# Designing a minibinder against a Stenotrophomonas ankyrin repeat protein

The target is an ankyrin repeat domain-containing protein from Stenotrophomonas, and the sequence used here may represent just one domain of it.

Target sequence: MSATDPELKRLLARFDDYHTFEGCELTCPESHGIDDDTPLHVAAFNNDVELLKGLMPFVTNIDVLGDIGLTPMANAVINEGFEAVVYLLSCGADPMILDEVGDSVLEIMKRRPVFNELVEQIESGSPGKVRGR

The binding site spans helices and loops. It offers aromatic and aliphatic side chains, including Y18, F45, I68, I78 and V101, interspersed with acidic loop residues such as D35, D37, D67, D99 and D103. The binder is an 86-residue minibinder with both strands and helices.

Starting design: MSEEKFERLQKSKIKFKGRELYYDYDPDKDILIILSTENLSKEDIREIIKSDPRFSGIEYLFKVLRFPPIIKGKKYPEIETVIFRK

The two are predicted to dock like this:
């Protein structure tokens, strides 16, 4: 999967007019914009699960850090994008990654009641996705 | 649109460097939206927040949105938006 893939180029073209990426070349879903956010971060913030699904075959680092040290999933959390958060978790996004001030994605989720049941699921240990034994 | 909502929009202005900017602030969600026709730097936004008592509860860690966001189900044109972590 490369920047020359026609489907990837079509998806990335959706971001061409955003000031996020002014002066930036977009070659993958993790290409950094002017404040470090990426196409993944933008899609996650807007709870755009269909766009996330389209990008996912081309993703090599689902937890790429963007602005203020946030992962794409953390971007979805701060905007309460429940569906994007669930989808990213199902793809293996790590809720324990810390932001610039040392808060994990899980800690940010705990401050938003919409995620209470999801937090309980994560803390109860869903070991099959994350842990080898 | 109610009369109160219309009057809030008329009163929701910031003066900054000789320009008038519009804003929408939801302290319950720690969301401040600043509408600008030009890109504001993070330093400009820090200065706005620091100098205006209406924003006294906002902390220093924030993001700037430089794309058309969807916030609380509402679509916005591309704007300068400050999101504060709670």
């Amino acid at each position: 999967m490369s920047a020359t893939d026609p489907e990837l180029k079509r998806l990335l073209a959706r971001f061409d007019d955003y000031h996020t990426f002014e002066g930036c070349e977009l070659t993958c879903p993790e290409s950094h914009g002017i404040d470090d956010d990426t196409p993944l971060h933008v899609a996650a913030f807007n709870n755009d699960v269909e766009l996330l699904k389209g990008l996912m075959p081309f993703v090599t680092n689902i937890d790429v850090l963007g602005d203020i040290g946030l992962t794409p999933m953390a971007n979805a959390v701060i905007n309460e994008g429940f569906e994007a958060v669930v989808y990213l978790l199902s793809c293996g996004a790590d809720p324990m990654i810390l932001d610039e001030v040392g808060d994990s994605v899980l800690e940010i989720m705990k401050r938003r009641p919409v995620f209470n049941e999801l937090v309980e699921q994560i803390e109860s240990g869903s070991p099959g996705k994350v842990r080898g034994r | 649109m109610s009369e109160e909502k219309f009057e809030r929009l008329q009163k929701s202005k910031i003066k900054f460097k000789g320009r008038e900017l519009y804003y929408d602030y939801d302290p319950d969600k720690d969301i401040l939206i600043i509408l600008s026709t030009e890109n504001l730097s993070k330093e400009d936004i820090r200065e706005i927040i620091k100098s205006d008592p209406r924003f006294s509860g906002i902390e220093y860690l924030f993001k700037v949105l430089r794309f058309p966001p969807i916030i609380k189900g509402k679509k916005y044109p591309e704007i300068e938006t400050v999101i504060f972590r709670k």

All structures and changes in binding described here are computed, not measured in the lab. Each variant is made from, and compared with, the working design, meaning the best one so far. Substitutions always refer to the binder.

## Strands 4 and 5 and their surroundings

The first variant combines K42Y and K63M, and predicted affinity decreases sharply. In the starting design, binder K42 in helix 2 forms a salt bridge with target D67. Binder K63 in strand 4 pairs with target D37, hydrogen-bonds to N75 and lies against I68, L70 and I78. Methionine can mimic the hydrocarbon stem of lysine, but neither new residue is positively charged. Losing both salt bridges is a plausible cause, although the variant cannot be placed reliably on the target, so its contacts are unknown.

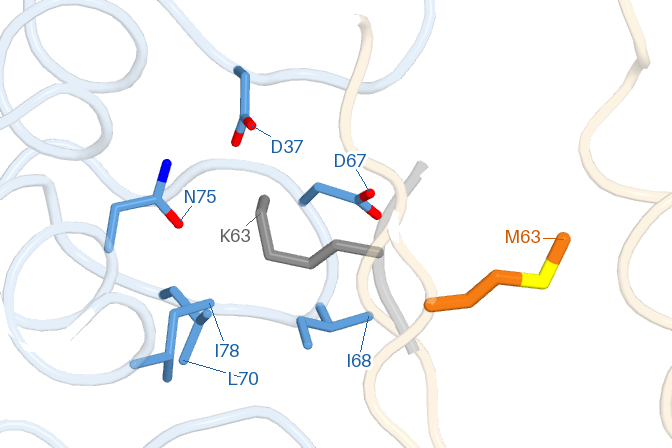
K63M, with the variant laid onto the earlier pose, showing the old side chain in gray, the new one in orange and target D37, D67, I68, L70, N75 and I78 in blue. Throughout, dashed lines are the polar contacts of just the one model drawn; the text counts only contacts that most of the models share.

With R66L and I83M, the modelled interface deteriorates severely. Binder R66 in strand 4 makes backbone hydrogen bonds with target H19 and T20, rests against them and I34, and forms a salt bridge with D35. Binder I83 in strand 5 touches target F45 and I78. No trustworthy arrangement emerges for the variant. Leucine cannot supply the salt bridge, and flexible methionine may fit less well than isoleucine, but the two effects cannot be separated.

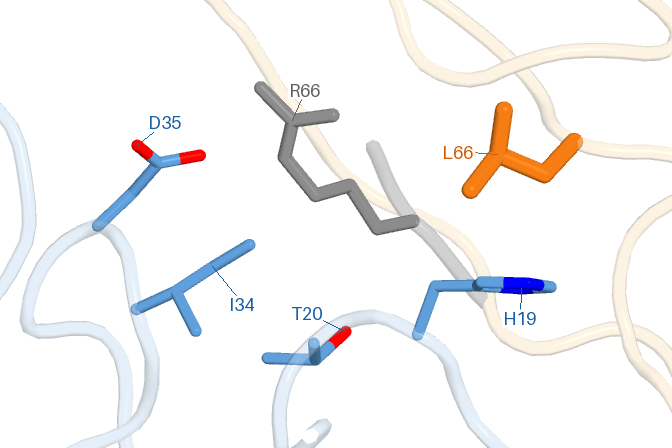
R66L, with the variant laid onto the earlier pose, beside target H19, T20, I34 and D35.

N39E together with R85H brings a large decrease in predicted affinity. Binder N39, in a loop, only grazes target H19. Binder R85 in strand 5 forms salt bridges with target D99 and D103 and leans on V101 and I108, close to the like-charged R111. Histidine is shorter and mostly neutral, so it probably serves this acidic patch poorly, while the added glutamate may be unwelcome at an acid-rich site. The variant's placement is too uncertain to check either idea.

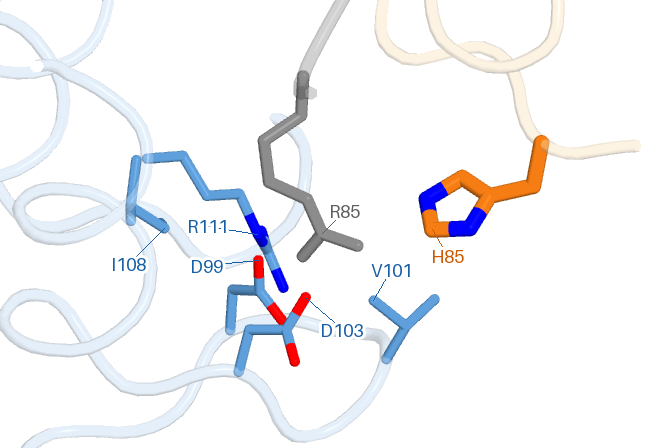
R85H, with the variant laid onto the earlier pose, among target D99, V101, D103, I108 and R111.

The next variant carries R66A and I71V, and the modelled interface deteriorates greatly. Alanine removes the arginine's reach to target D35, and valine trims a binder loop residue that touches target F45. Again, no dependable binding geometry results. Both replacements of binder R66 accompany large losses, which suggests that its side chain matters in addition to its backbone, though neither is tested alone.

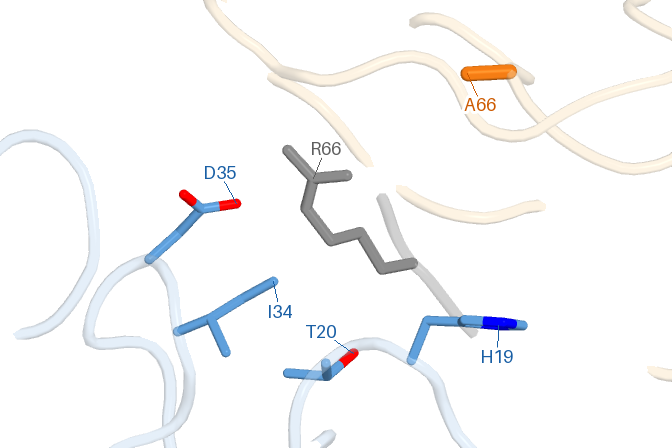
R66A, with the variant laid onto the earlier pose, beside target H19, T20, I34 and D35.

When I70Q is paired with I83L, predicted affinity decreases steeply. Binder I70, in a loop, touches target N46 and hydrogen-bonds through its backbone to N46 and N79, bonds that glutamine could in principle keep. Leucine at binder position 83 stays hydrophobic but branches differently, which might disturb the fit against target F45 and I78. With no reliable structure for this complex, the cause remains open. The starting design is still the working design.

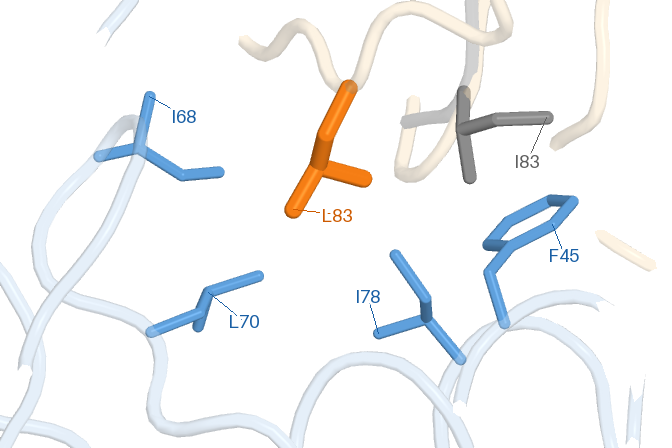
I83L, with the variant laid onto the earlier pose, near target F45, I68, L70 and I78.

## The target's acidic loops

F84R is made alone in strand 5, and predicted affinity increases. The phenylalanine has no consistent contact with the target. The arginine forms salt bridges with target D99 and D103 and lies along I68, V101 and I108. A long hydrocarbon stem with a positive tip appears to suit this mixed patch, despite the nearby target R111.

The binder also shifts. Its K29 gains hydrogen bonds to target N79, its P68 and I70 lose backbone hydrogen bonds to target N46, and its F67 leaves target V42. The gain may therefore reflect the whole rearrangement. F84R is carried forward.

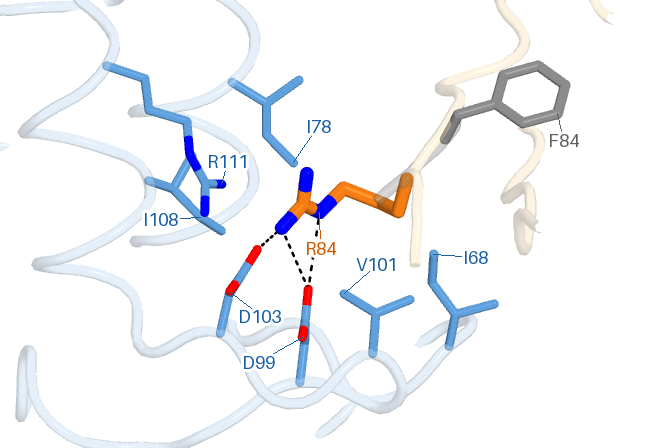
F84R, with the old binder laid onto the new pose, among target I68, I78, D99, V101, D103, I108 and R111.

With K42R and P77I, the modelled interface improves. Lysine at binder position 42 pairs only with target D67, whereas arginine reaches both D35 and D67, as its broad guanidinium group allows. Binder position 77, in strand 5, touches target H19 as either proline or isoleucine. The extra salt bridge is an attractive explanation, but isoleucine is also better suited to a strand, so either change could contribute. Both enter the working design.

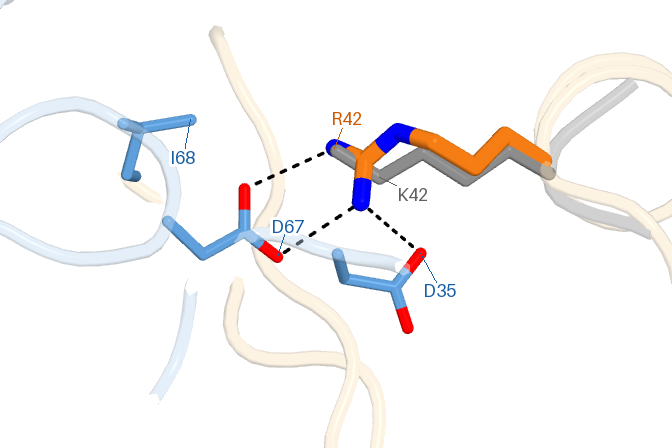
K42R beside target D35, D67 and I68.

## Around the rim of the interface

E20I in strand 2 and E59K in a loop come next, and predicted affinity decreases sharply. Neither binder position has a steady partner on the target before or after. Elsewhere, binder R84 gains contact with target D103, while binder K29 loses its hydrogen bonds and packing with target N79. These changes do not readily explain so large a loss, and an indirect effect on the binder's fold is possible.

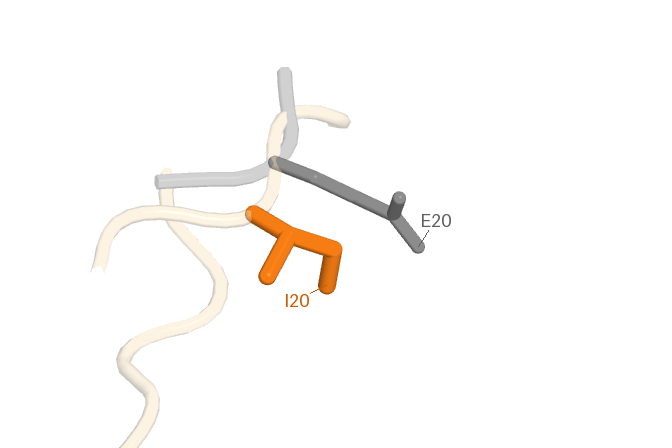
E20I, with no target residue close enough to be drawn.

S51G, a single substitution in helix 2, makes the modelled interface deteriorate severely. Neither serine nor glycine engages the target, yet binder K29 again separates from target N79. Glycine tends to destabilize helices, so it may loosen the scaffold that positions the binding residues. The contacts alone do not establish this.

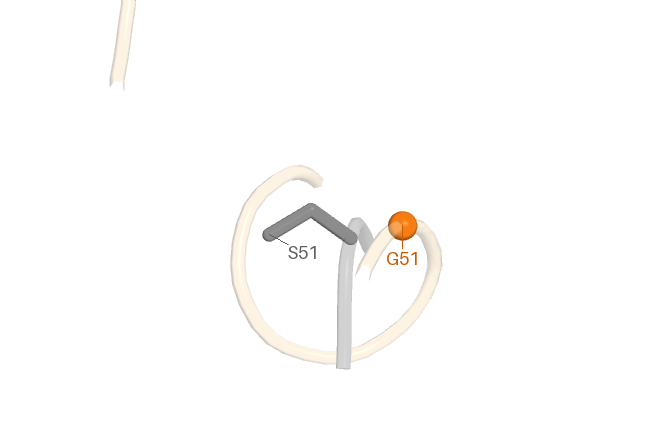
S51G, with no target residue near enough to appear.

For the loop substitution D28N, predicted affinity decreases greatly. Binder D28 only brushes target E80, and the asparagine has no lasting contact. The neighbouring binder K29 loses its hydrogen bond to the backbone of target N79 and its packing against N79 and E80. Removing an acid near a target glutamate might look harmless, but the aspartate may help shape its own loop. The working design is unchanged.

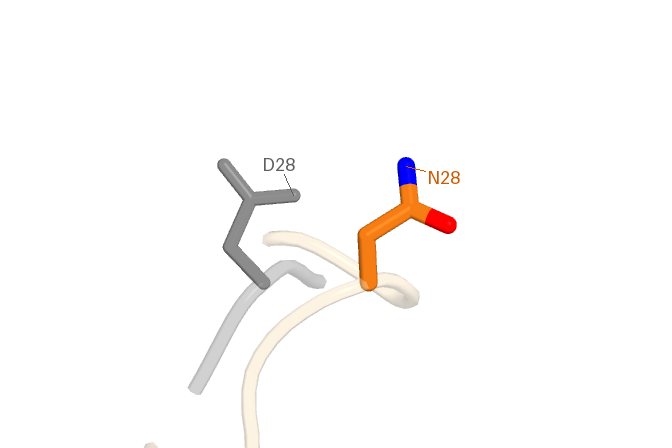
D28N, with the old binder laid onto the new pose and no target residue close enough to be drawn.

Y23V is combined with F62I, and the modelled interface improves. Binder position 23 in strand 2 makes no steady contact with either side chain, and position 62 in strand 4 only skims target D67 and I68 in both forms. The gains appear nearby, where binder K63 settles against target N75 and binder V64 against target D35. Valine and isoleucine both favor strands and may subtly adjust the sheet, though neither can be credited alone. Both are kept.

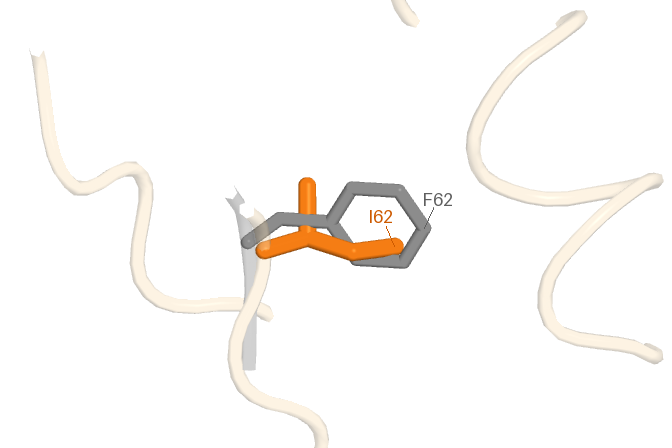
F62I, with no target residue near enough to be shown.

## The surface around target I68 and the flanking loops

With F67Y and R84L, predicted affinity decreases. Binder F67, in a loop, sits against target Y18 and F45. Tyrosine keeps the Y18 contact but exchanges F45 for N46, to which it hydrogen-bonds. Leucine at binder position 84 touches target I78 and gives up all the arginine's partners, including target D99 and D103. Packing is also redistributed: binder K63 and V82 gain contacts, while binder K29 and I31 lose some. The new hydrogen bond may be too little to offset the lost salt bridges, although the tyrosine could carry its own cost.

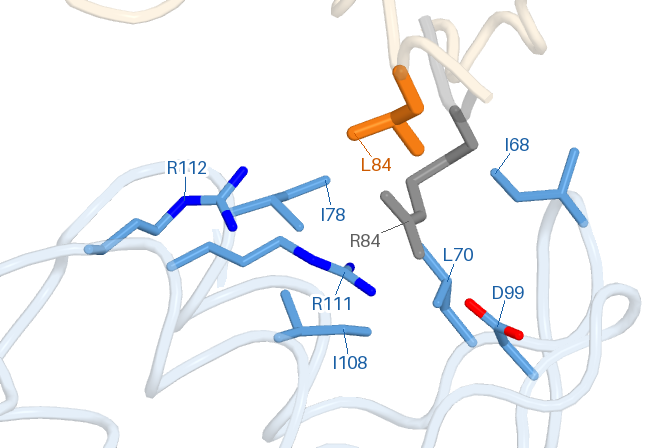
R84L among target I68, L70, I78, D99, I108, R111 and R112.

R84K leaves predicted affinity about the same. Lysine reproduces the arginine's salt bridges to target D99 and D103 and its contacts with I68, V101 and I108, and it is likewise close to R111. This suggests that the position needs length and positive charge more than arginine specifically. The working design retains R84.

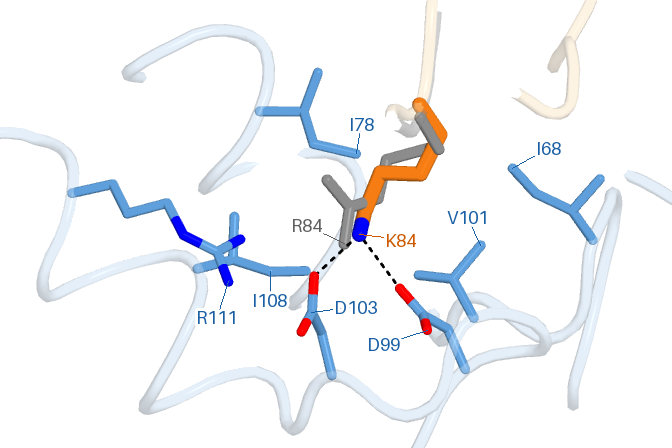
R84K among target I68, I78, D99, V101, D103, I108 and R111.

After L61A in strand 4, the modelled interface is about as good as before. Binder L61 touches target I68, E100 and V101, whereas alanine reaches only I68. The additional leucine contacts apparently contribute little, a reminder that a visible contact need not be an important one. The substitution is not adopted.

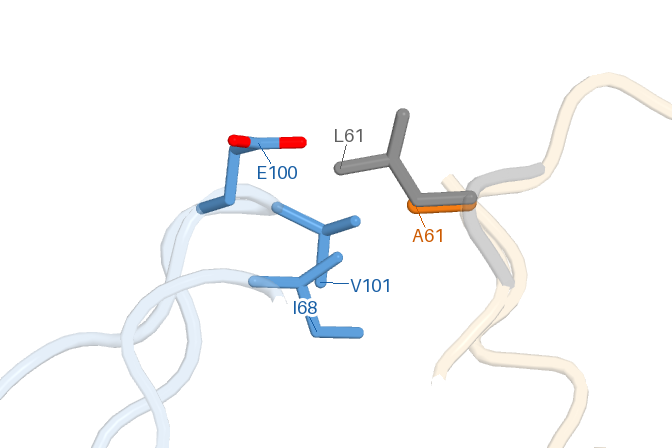
L61A beside target I68, E100 and V101.

K13P and K29L together produce no appreciable change in predicted affinity. Binder position 13 in strand 1 has no stable target contact in either form. Binder K29 touches target N79 and E80, hydrogen-bonds to N79 and makes a backbone hydrogen bond to R112, while leucine keeps only the E80 contact. Unless the proline compensates, these bonds are dispensable, which argues against blaming the earlier large decreases on lost K29 contacts alone. Neither substitution is carried forward.

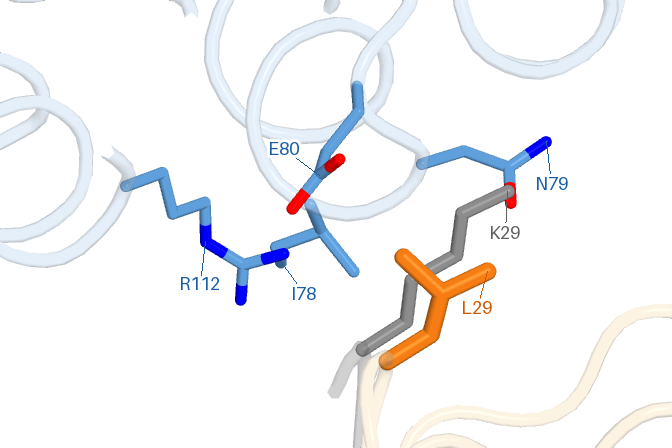
K29L near target I78, N79, E80 and R112.

I62F and R84F restore two starting residues, and the modelled interface deteriorates. Binder position 62 still only grazes target D67 and I68. Phenylalanine at binder position 84 rests against target I68, L70 and I78 but cannot pair with D99 or D103. Binder K63 trades packing against target N75 for I78, and binder I31 leaves target F45. As with leucine, hydrophobic contact at position 84 seems a poor replacement for charge, though I62F may share responsibility.

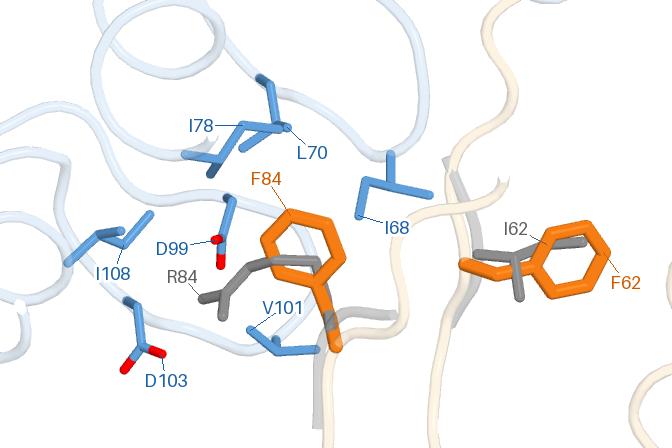
R84F and I62F with target I68, L70, I78, D99, V101, D103 and I108.

When L61P accompanies I62F, predicted affinity decreases. The proline keeps contact with target V101 but loses I68 and E100, and binder position 62 remains marginal. Further along strand 4, binder K63 loses packing against target N75, and binder R66 loses its backbone hydrogen bond with target H19. New contacts from binder L65 to target V42, and from binder K86 to target V101 and D103, apparently do not compensate. Since alanine is tolerated at position 61, the likelier causes are proline's constraint on the backbone, the phenylalanine at 62, or both.

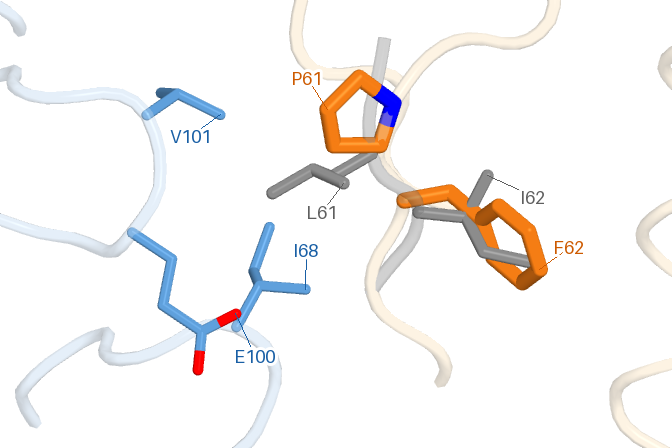
L61P and I62F beside target I68, E100 and V101.

## The interface as a whole

The best design carries Y23V, K42R, F62I, P77I and F84R. Its predicted affinity is far higher than that of the starting design, and its interface is modelled with confidence.

Final design: MSEEKFERLQKSKIKFKGRELYVDYDPDKDILIILSTENLSREDIREIIKSDPRFSGIEYLIKVLRFPPIIKGKKYIEIETVIRRK

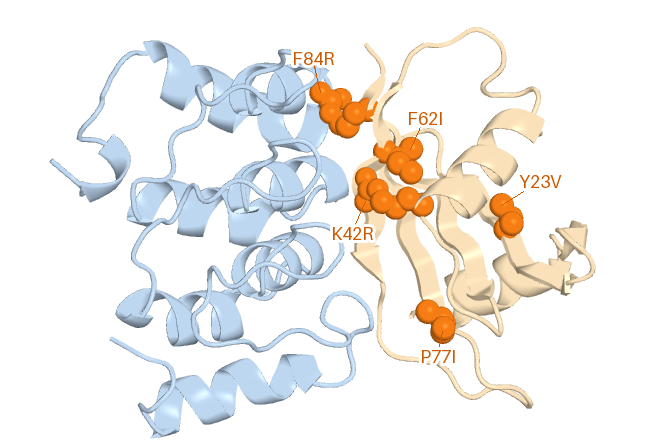
The final complex, with the target in pale blue, the binder in pale orange and side chains that differ from the start as orange spheres.

The predictions favor long, positively charged binder side chains facing the target's acidic loops. Binder R42 pairs with target D35 and D67, binder K63 with target D37, and binder R66 with target D35, while its backbone bonds to target H19 and T20. The clearest evidence is at binder position 84, where either arginine or lysine reaches target D99 and D103 across a hydrophobic surface.

Nonpolar side chains complete the modelled interface. Binder I31, L65 and F67 gather around target F45, binder F67 and P68 meet target Y18, binder I77 meets target H19, and binder V82 meets target I78. Binder positions 61 and 29 appear more forgiving, accepting alanine and leucine respectively, and the branched pair V23 and I62 is favored despite little direct contact.

The predictions argue against removing the positive charges at binder positions 42, 63, 66 and 84, and suggest caution with proline in strand 4. They also disfavor S51G, D28N and the pair E20I and E59K, so residues that scarcely meet the target should not be assumed free to change.